Fitting a nanobody to a surface of mixed chemistry

How do you cover a protein surface where greasy and charged groups sit side by side? The site on this DUF1905 domain-containing protein from Actinomycetes mixes tryptophan, methionine and leucine with arginine, lysine and exposed backbone. A binder has to balance burying carbon against satisfying polar groups. All structures and outcomes here are computed, and none has been confirmed by experiment.

The target: MPTFTAEIHRFPGPGGWHYVPVPPETADHFAPGMTRVAARIGATHWATSLLPKGDGTRFLALKAAVRKSEGLHEGDVVTVELEPGHRGG

The starting nanobody: QVQLVETGGGLVQAGGSLRLSCAASGSTRSIASMGWFRQAPGKEREFVATILLFIGRTYYADSVKGRFTISRDNGKNMVYLQMHSLKPEDTAIYYCAAADEGPGEDVKDYEYWGQGTQVTVSS

Co-folded model of the target and the binder:
Amino acid sequence: MPTFTAEIHRFPGPGGWHYVPVPPETADHFAPGMTRVAARIGATHWATSLLPKGDGTRFLALKAAVRKSEGLHEGDVVTVELEPGHRGG
Amino acid sequence: QVQLVETGGGLVQAGGSLRLSCAASGSTRSIASMGWFRQAPGKEREFVATILLFIGRTYYADSVKGRFTISRDNGKNMVYLQMHSLKPEDTAIYYCAAADEGPGEDVKDYEYWGQGTQVTVSS
Repeated sequence: MPTFTAEIHRFPGPGGWHYVPVPPETADHFAPGMTRVAARIGATHWATSLLPKGDGTRFLALKAAVRKSEGLHEGDVVTVELEPGHRGG
Repeated sequence: QVQLVETGGGLVQAGGSLRLSCAASGSTRSIASMGWFRQAPGKEREFVATILLFIGRTYYADSVKGRFTISRDNGKNMVYLQMHSLKPEDTAIYYCAAADEGPGEDVKDYEYWGQGTQVTVSS
């Protein structure tokens, strides 16, 4: 089960939202492009997708519900576990 | 509050093309992404495509990749879905959706929805 650590960032602009970059060595365990994954931070599990950022890397969005459950903010460093999702993309 | 209005639905023969438009109005400054879902009779609403408005990054469901193109005109708060090579299984009500947070494939990821526009593809 691939795991990684990453700093929580926000995308610039109005409605800026939170994400974590996924290191290539972790992302390479999964099908390329937009790919369904199951993610975990602490006690919180959620379904999401690895999303291409446009620079050759992929990221995970961190929606408000996940952030609230784990008390997460921009700049925090988190450990994320990933598993394949139901549809590999 | 955000309001979304879809236009461009209609009846088209298989193999044909159609362009849907979605106009956003109201408090649109915070919208991070806009996209399209569709719902065929007896089925759950499913993800079609989405675009990150300020980055321009697009994402597609596998079933429409290569046939549909999502695009934006941020100056007009418009998002478009250009559909080519339409099949009878593309028949559905198409809904425009918008999210204050980043994109997602789940209905729950989107806070704002349009009324839907019917697309019917005849064989």

Numbering runs sequentially along each chain, without an antibody scheme. Every change is to the nanobody, and each trial builds on the running best, initially the starting design.

The first trial changes isoleucine 55 to leucine in CDR2 and glutamate 105 to glycine in CDR3. Should the binder carry both, its predicted affinity falls. Leu55 sits closer against the target's Phe11, but Gly105 gives up a hydrogen bond to the target's Ser49 and most of the contact with Met34. The binder's Glu101 also loses its salt bridge to Arg67. The losses seem to outweigh the gain.

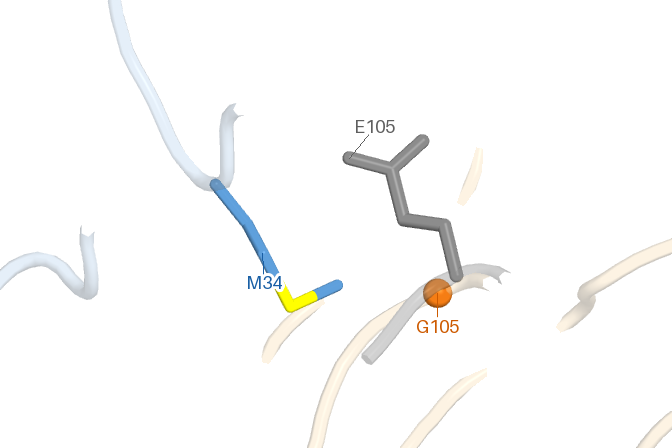
Glutamate 105 to glycine near the target's Met34, with the old binder laid onto the new pose, the old side chain gray, the new one orange and target residues blue. These views use one predicted model apiece and draw its polar contacts as dashes; some don't hold up in repeat predictions, and the text doesn't count them.

If tyrosine 59 to leucine and glutamate 105 to methionine are engineered in, the target is expected to find the binder a far looser partner. No reliable complex emerges. Tyr59, in CDR2, lies against the target's Met34, Leu51 and Pro52 and hydrogen-bonds to the Pro52 backbone. Leucine cannot offer that bond, though either change could be responsible.

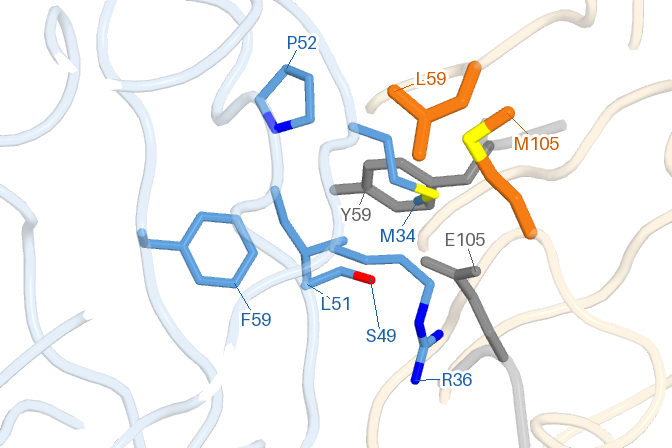
Tyrosine 59 to leucine and glutamate 105 to methionine, with the target's Met34, Ser49, Leu51 and Pro52.

Changing arginine 29 to valine in CDR1 and aspartate 109 to glutamine in CDR3 produces much looser predicted binding, with no dependable placement. Arg29 only grazes the target's Pro14 and Gly15, and Asp109 its Lys63. Such faint contacts do not explain the result.

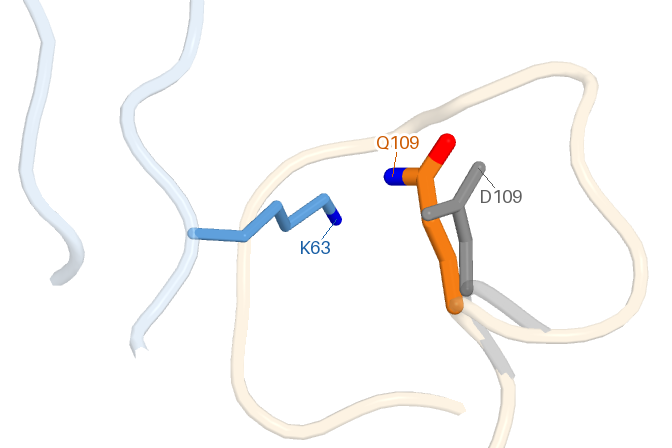
Aspartate 109 to glutamine near the target's Lys63, with the variant laid onto the earlier pose.

Next comes glutamate 105 to isoleucine alone. In silico, affinity improves, and this becomes the running best. Isoleucine gives up the hydrogen bond to the target's Ser49 but keeps Met34 and reaches Arg36, which the binder's Asp106 now touches too. A branched hydrocarbon plausibly suits methionine and the carbon stem of arginine, without the cost of pulling a charge out of water.

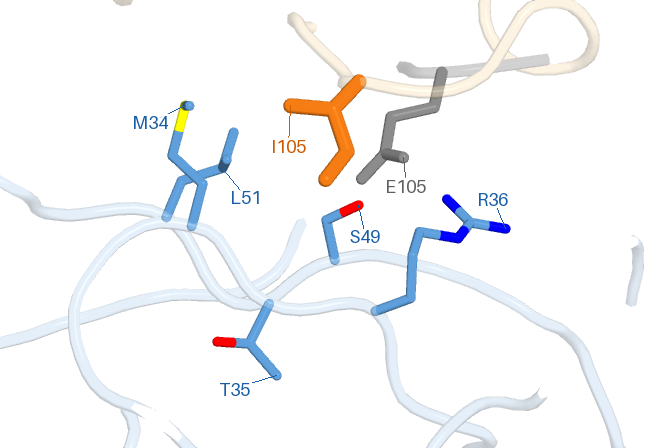
Glutamate 105 to isoleucine, with the target's Met34, Arg36 and Ser49.

With tyrosine 59 to glycine and proline 103 to tyrosine, predicted binding trails the running best by far. The binder's position becomes uncertain. Glycine strips away the ring at 59, while CDR3 loses a compact, rigid proline that rests on the target's Trp17 and Leu51. Either could be costly.

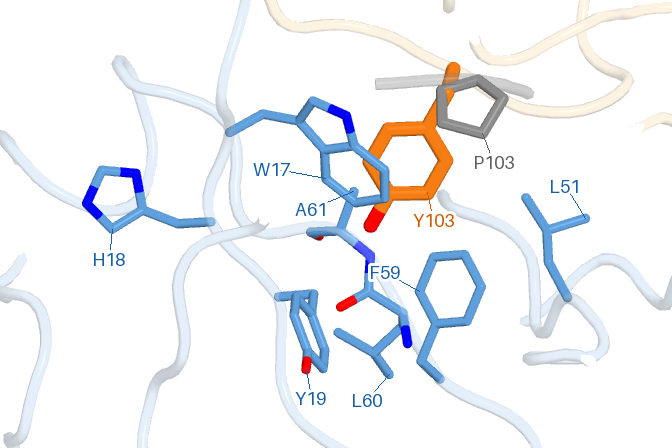
Proline 103 to tyrosine near the target's Trp17 and Leu51, with the variant laid onto the earlier pose.

Should the binder carry arginine 29 to serine and isoleucine 105 to glycine, its computed affinity falls sharply. Ser29 makes no consistent contact, and Gly105 only skims the target's Met34, leaving Arg36. The binder's Phe54 shifts along the target's loop, and Asp109 loses a backbone hydrogen bond to Lys63. Emptying position 105 is the likelier cause.

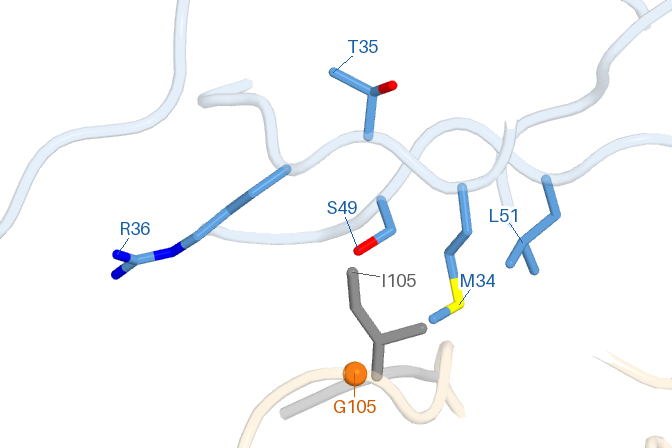
Isoleucine 105 to glycine, with the target's Met34 and Arg36.

If CDR3 receives glutamate 101 to asparagine and glycine 104 to isoleucine, the modelled partnership is far looser. No credible pose results. Glu101 lies against the target's Lys63 and Ala64 and hydrogen-bonds to the Ala64 backbone, which the shorter asparagine may not reach. Gly104 scarcely meets the target's Leu51, but its flexibility may let the loop turn.

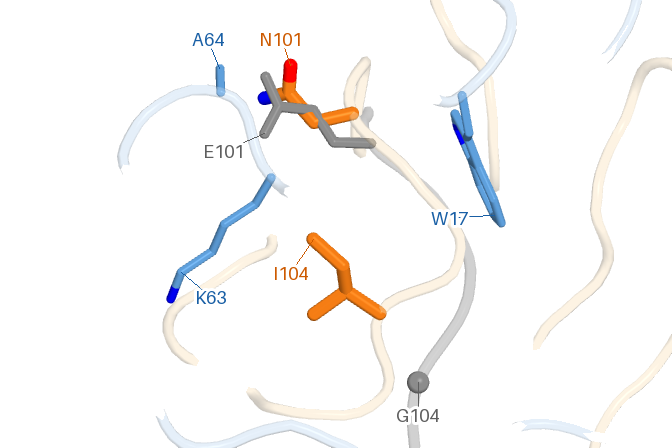
Glutamate 101 to asparagine and glycine 104 to isoleucine, with the target's Trp17, Lys63 and Ala64.

Pairing tyrosine 59 to asparagine with isoleucine 105 to valine produces much weaker predicted binding, again without a trustworthy pose. Valine trims the side chain facing the target's Met34 and Arg36, while asparagine offers polarity without tyrosine's broad face. Leucine, glycine and asparagine at 59 all accompany this result, which suggests the tyrosine matters, although it is never changed alone.

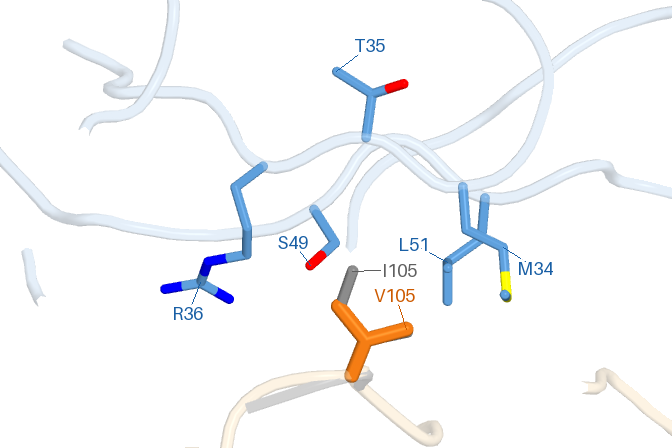
Isoleucine 105 to valine near the target's Met34 and Arg36, with the variant laid onto the earlier pose.

The next trial changes arginine 57 to methionine in CDR2 and aspartate 106 to glycine in CDR3. In silico, affinity rises, and both are carried forward. Met57 keeps contact with the target's Lys53 but drops a hydrogen bond to its backbone. Gly106 surrenders a salt bridge to the target's Arg36, while the binder's Ile105 backbone and Asp109 gain hydrogen bonds to Ser49. Removing a positive charge beside lysine may help, as may a more pliable CDR3.

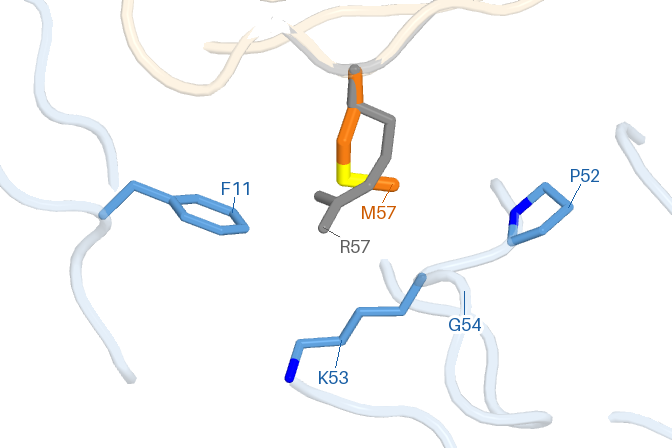
Arginine 57 to methionine, with the target's Pro52, Lys53 and Gly54.

With alanine 32 to proline in CDR1 and glycine 106 to methionine, predicted binding surpasses the running best, and both are kept. Pro32 holds on to the target's Trp17 and adds Gly15. Met106 stretches across Arg36, Ala47 and Thr48, and the binder's Lys108 gains a hydrogen bond to the Ala47 backbone. The extra nonpolar coverage seems to repay the loss of Ile105's backbone bond to Ser49 and Asp109's salt bridge to Arg36, though the two changes cannot be separated.

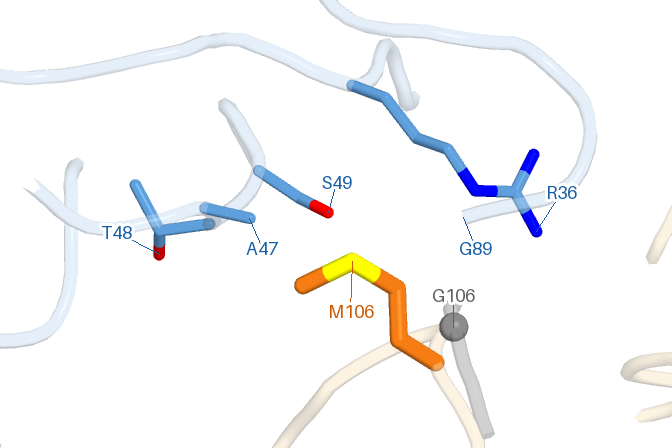
Glycine 106 to methionine, with the target's Arg36, Ala47 and Thr48.

Should the binder carry arginine 29 to lysine and phenylalanine 54 to glycine, its predicted affinity holds about steady, and the running best stays. Lys29 brushes the target's Pro14 just as arginine does. In CDR2, Gly54 loses the ring's hold on Pro14 and Gly15, but the binder's Ser30 gains a backbone hydrogen bond to Gly15, Leu52 reaches Phe11, and Glu101 pairs with Arg67. These gains may compensate.

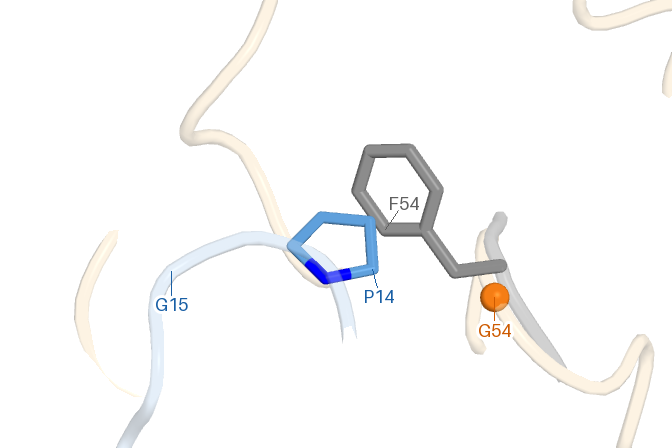
Phenylalanine 54 to glycine, with the target's Pro14 and Gly15.

If serine 30 to asparagine and glutamate 101 to arginine are introduced, the target is predicted to find a far looser partner. Asn30 stays at the fringe, near the target's Pro14 and Gly15. Arg101 loses the hydrogen bond to the Ala64 backbone and hardly meets Lys63. Placing a positive charge beside that lysine is the likelier problem, despite a new salt bridge to it from the binder's Asp109.

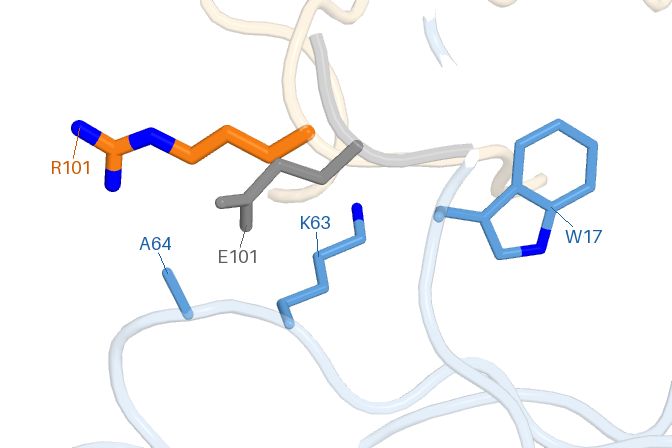
Glutamate 101 to arginine, with the target's Trp17, Lys63 and Ala64.

Changing isoleucine 105 to aspartate and methionine 106 to aspartate produces much looser computed binding. Asp105 does form a salt bridge with the target's Arg36 and a hydrogen bond with Ser49. But Asp106 abandons Ala47 and Thr48, and the binder's Lys108 loses its bond to Ala47. On these strands, charge pairing appears to be a poor substitute for nonpolar coverage.

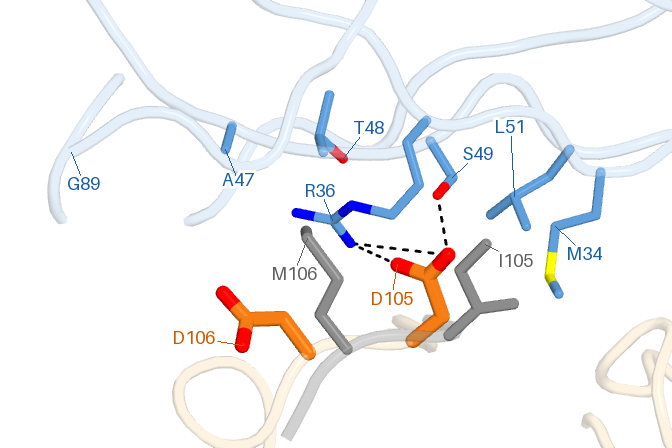
Isoleucine 105 to aspartate and methionine 106 to aspartate, with the target's Met34, Arg36, Ala47 and Ser49.

Another trial combines isoleucine 55 to phenylalanine with aspartate 109 to tyrosine. In silico, affinity declines steeply. Phe55 keeps the target's Phe11 but trades Trp17 for Pro12, and Tyr109 leaves Lys63 to hydrogen-bond with Thr48. The binder's Met106 loses Arg36 and Lys108 its bond to Ala47, so the larger rings may be displacing their neighbors.

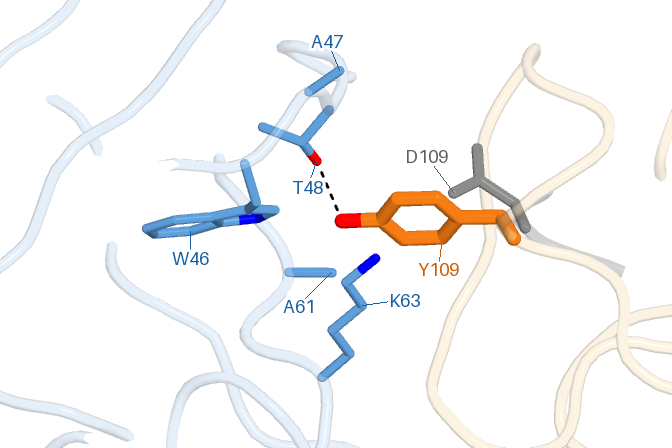
Aspartate 109 to tyrosine, with the target's Thr48 and Lys63.

With leucine 52 to tyrosine alone, in CDR2, predicted binding falls far behind the running best. Both side chains rest against the target's Trp17, so the contacts do not explain the drop. A larger ring with a hydroxyl may simply fit less well.

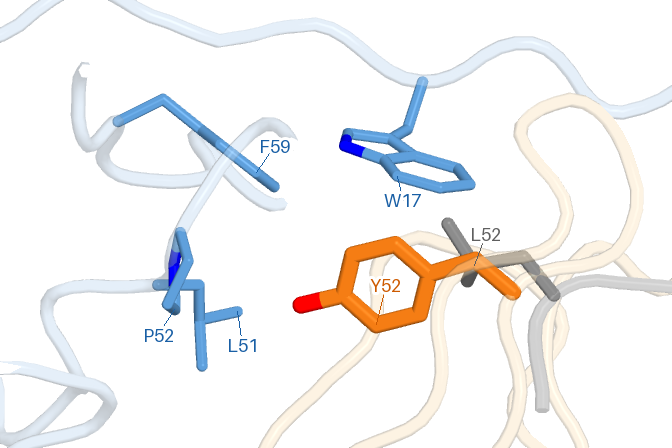
Leucine 52 to tyrosine, with the target's Trp17, Leu51 and Phe59.

Should the binder carry phenylalanine 54 to glutamine and glycine 102 to isoleucine, its expected affinity falls sharply. Gln54 only skirts the target's loop from Pro12 to Gly16. Ile102 gains contact with Ala61 and Lys63, but the binder's Met106 and Lys108 lose their hold on Ala47. Since the Gly54 variant copes without the ring, suspicion falls on bulk at 102 reshaping CDR3, though glutamine may contribute.

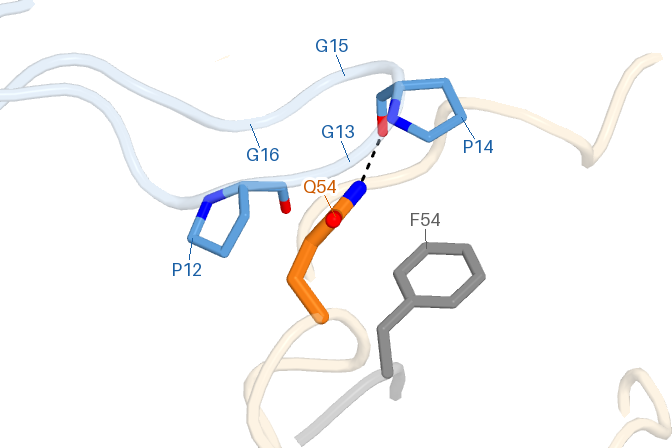
Phenylalanine 54 to glutamine, with the target's loop from Pro12 to Gly16.

The best design overall comes from the tenth trial and carries Pro32, Met57, Ile105 and Met106. It is predicted to bind far better than the start, with a confidently modelled interface.

Its sequence: QVQLVETGGGLVQAGGSLRLSCAASGSTRSIPSMGWFRQAPGKEREFVATILLFIGMTYYADSVKGRFTISRDNGKNMVYLQMHSLKPEDTAIYYCAAADEGPGIMVKDYEYWGQGTQVTVSS

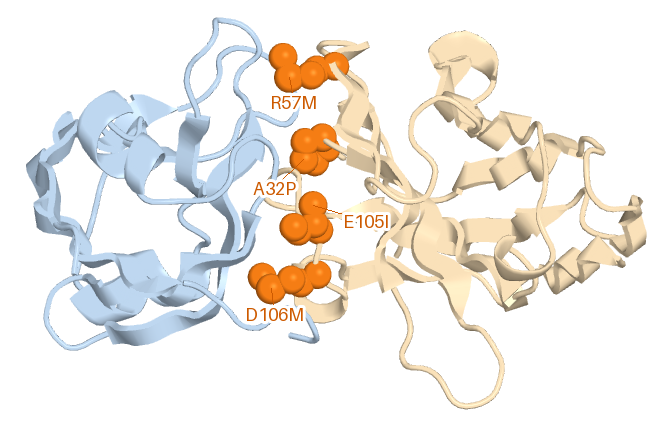
The final complex, with the target pale blue, the binder pale orange and side chains that differ from the start as orange spheres.

The predictions favor nonpolar coverage of two patches. Around the target's Trp17, the binder uses modestly sized aliphatic residues: Pro32, Leu52, Ile55 and Pro103. Along the target's Met34, Arg36 and Ala47 to Ser49, it does best with Ile105 and Met106. Tyr59 supplies a ring and a hydrogen bond at the target's Pro52, with neutral Met57 nearby at Lys53, while Glu101 supplies an acid beside Lys63 and a hydrogen bond to the Ala64 backbone.

The predictions argue against tyrosine at binder position 52 and, less certainly because the changes come in pairs, against replacing Tyr59 or Glu101, emptying 105, or adding bulk at 102 to 104. They also discourage placing acids at 105 and 106 merely because the target has an arginine there.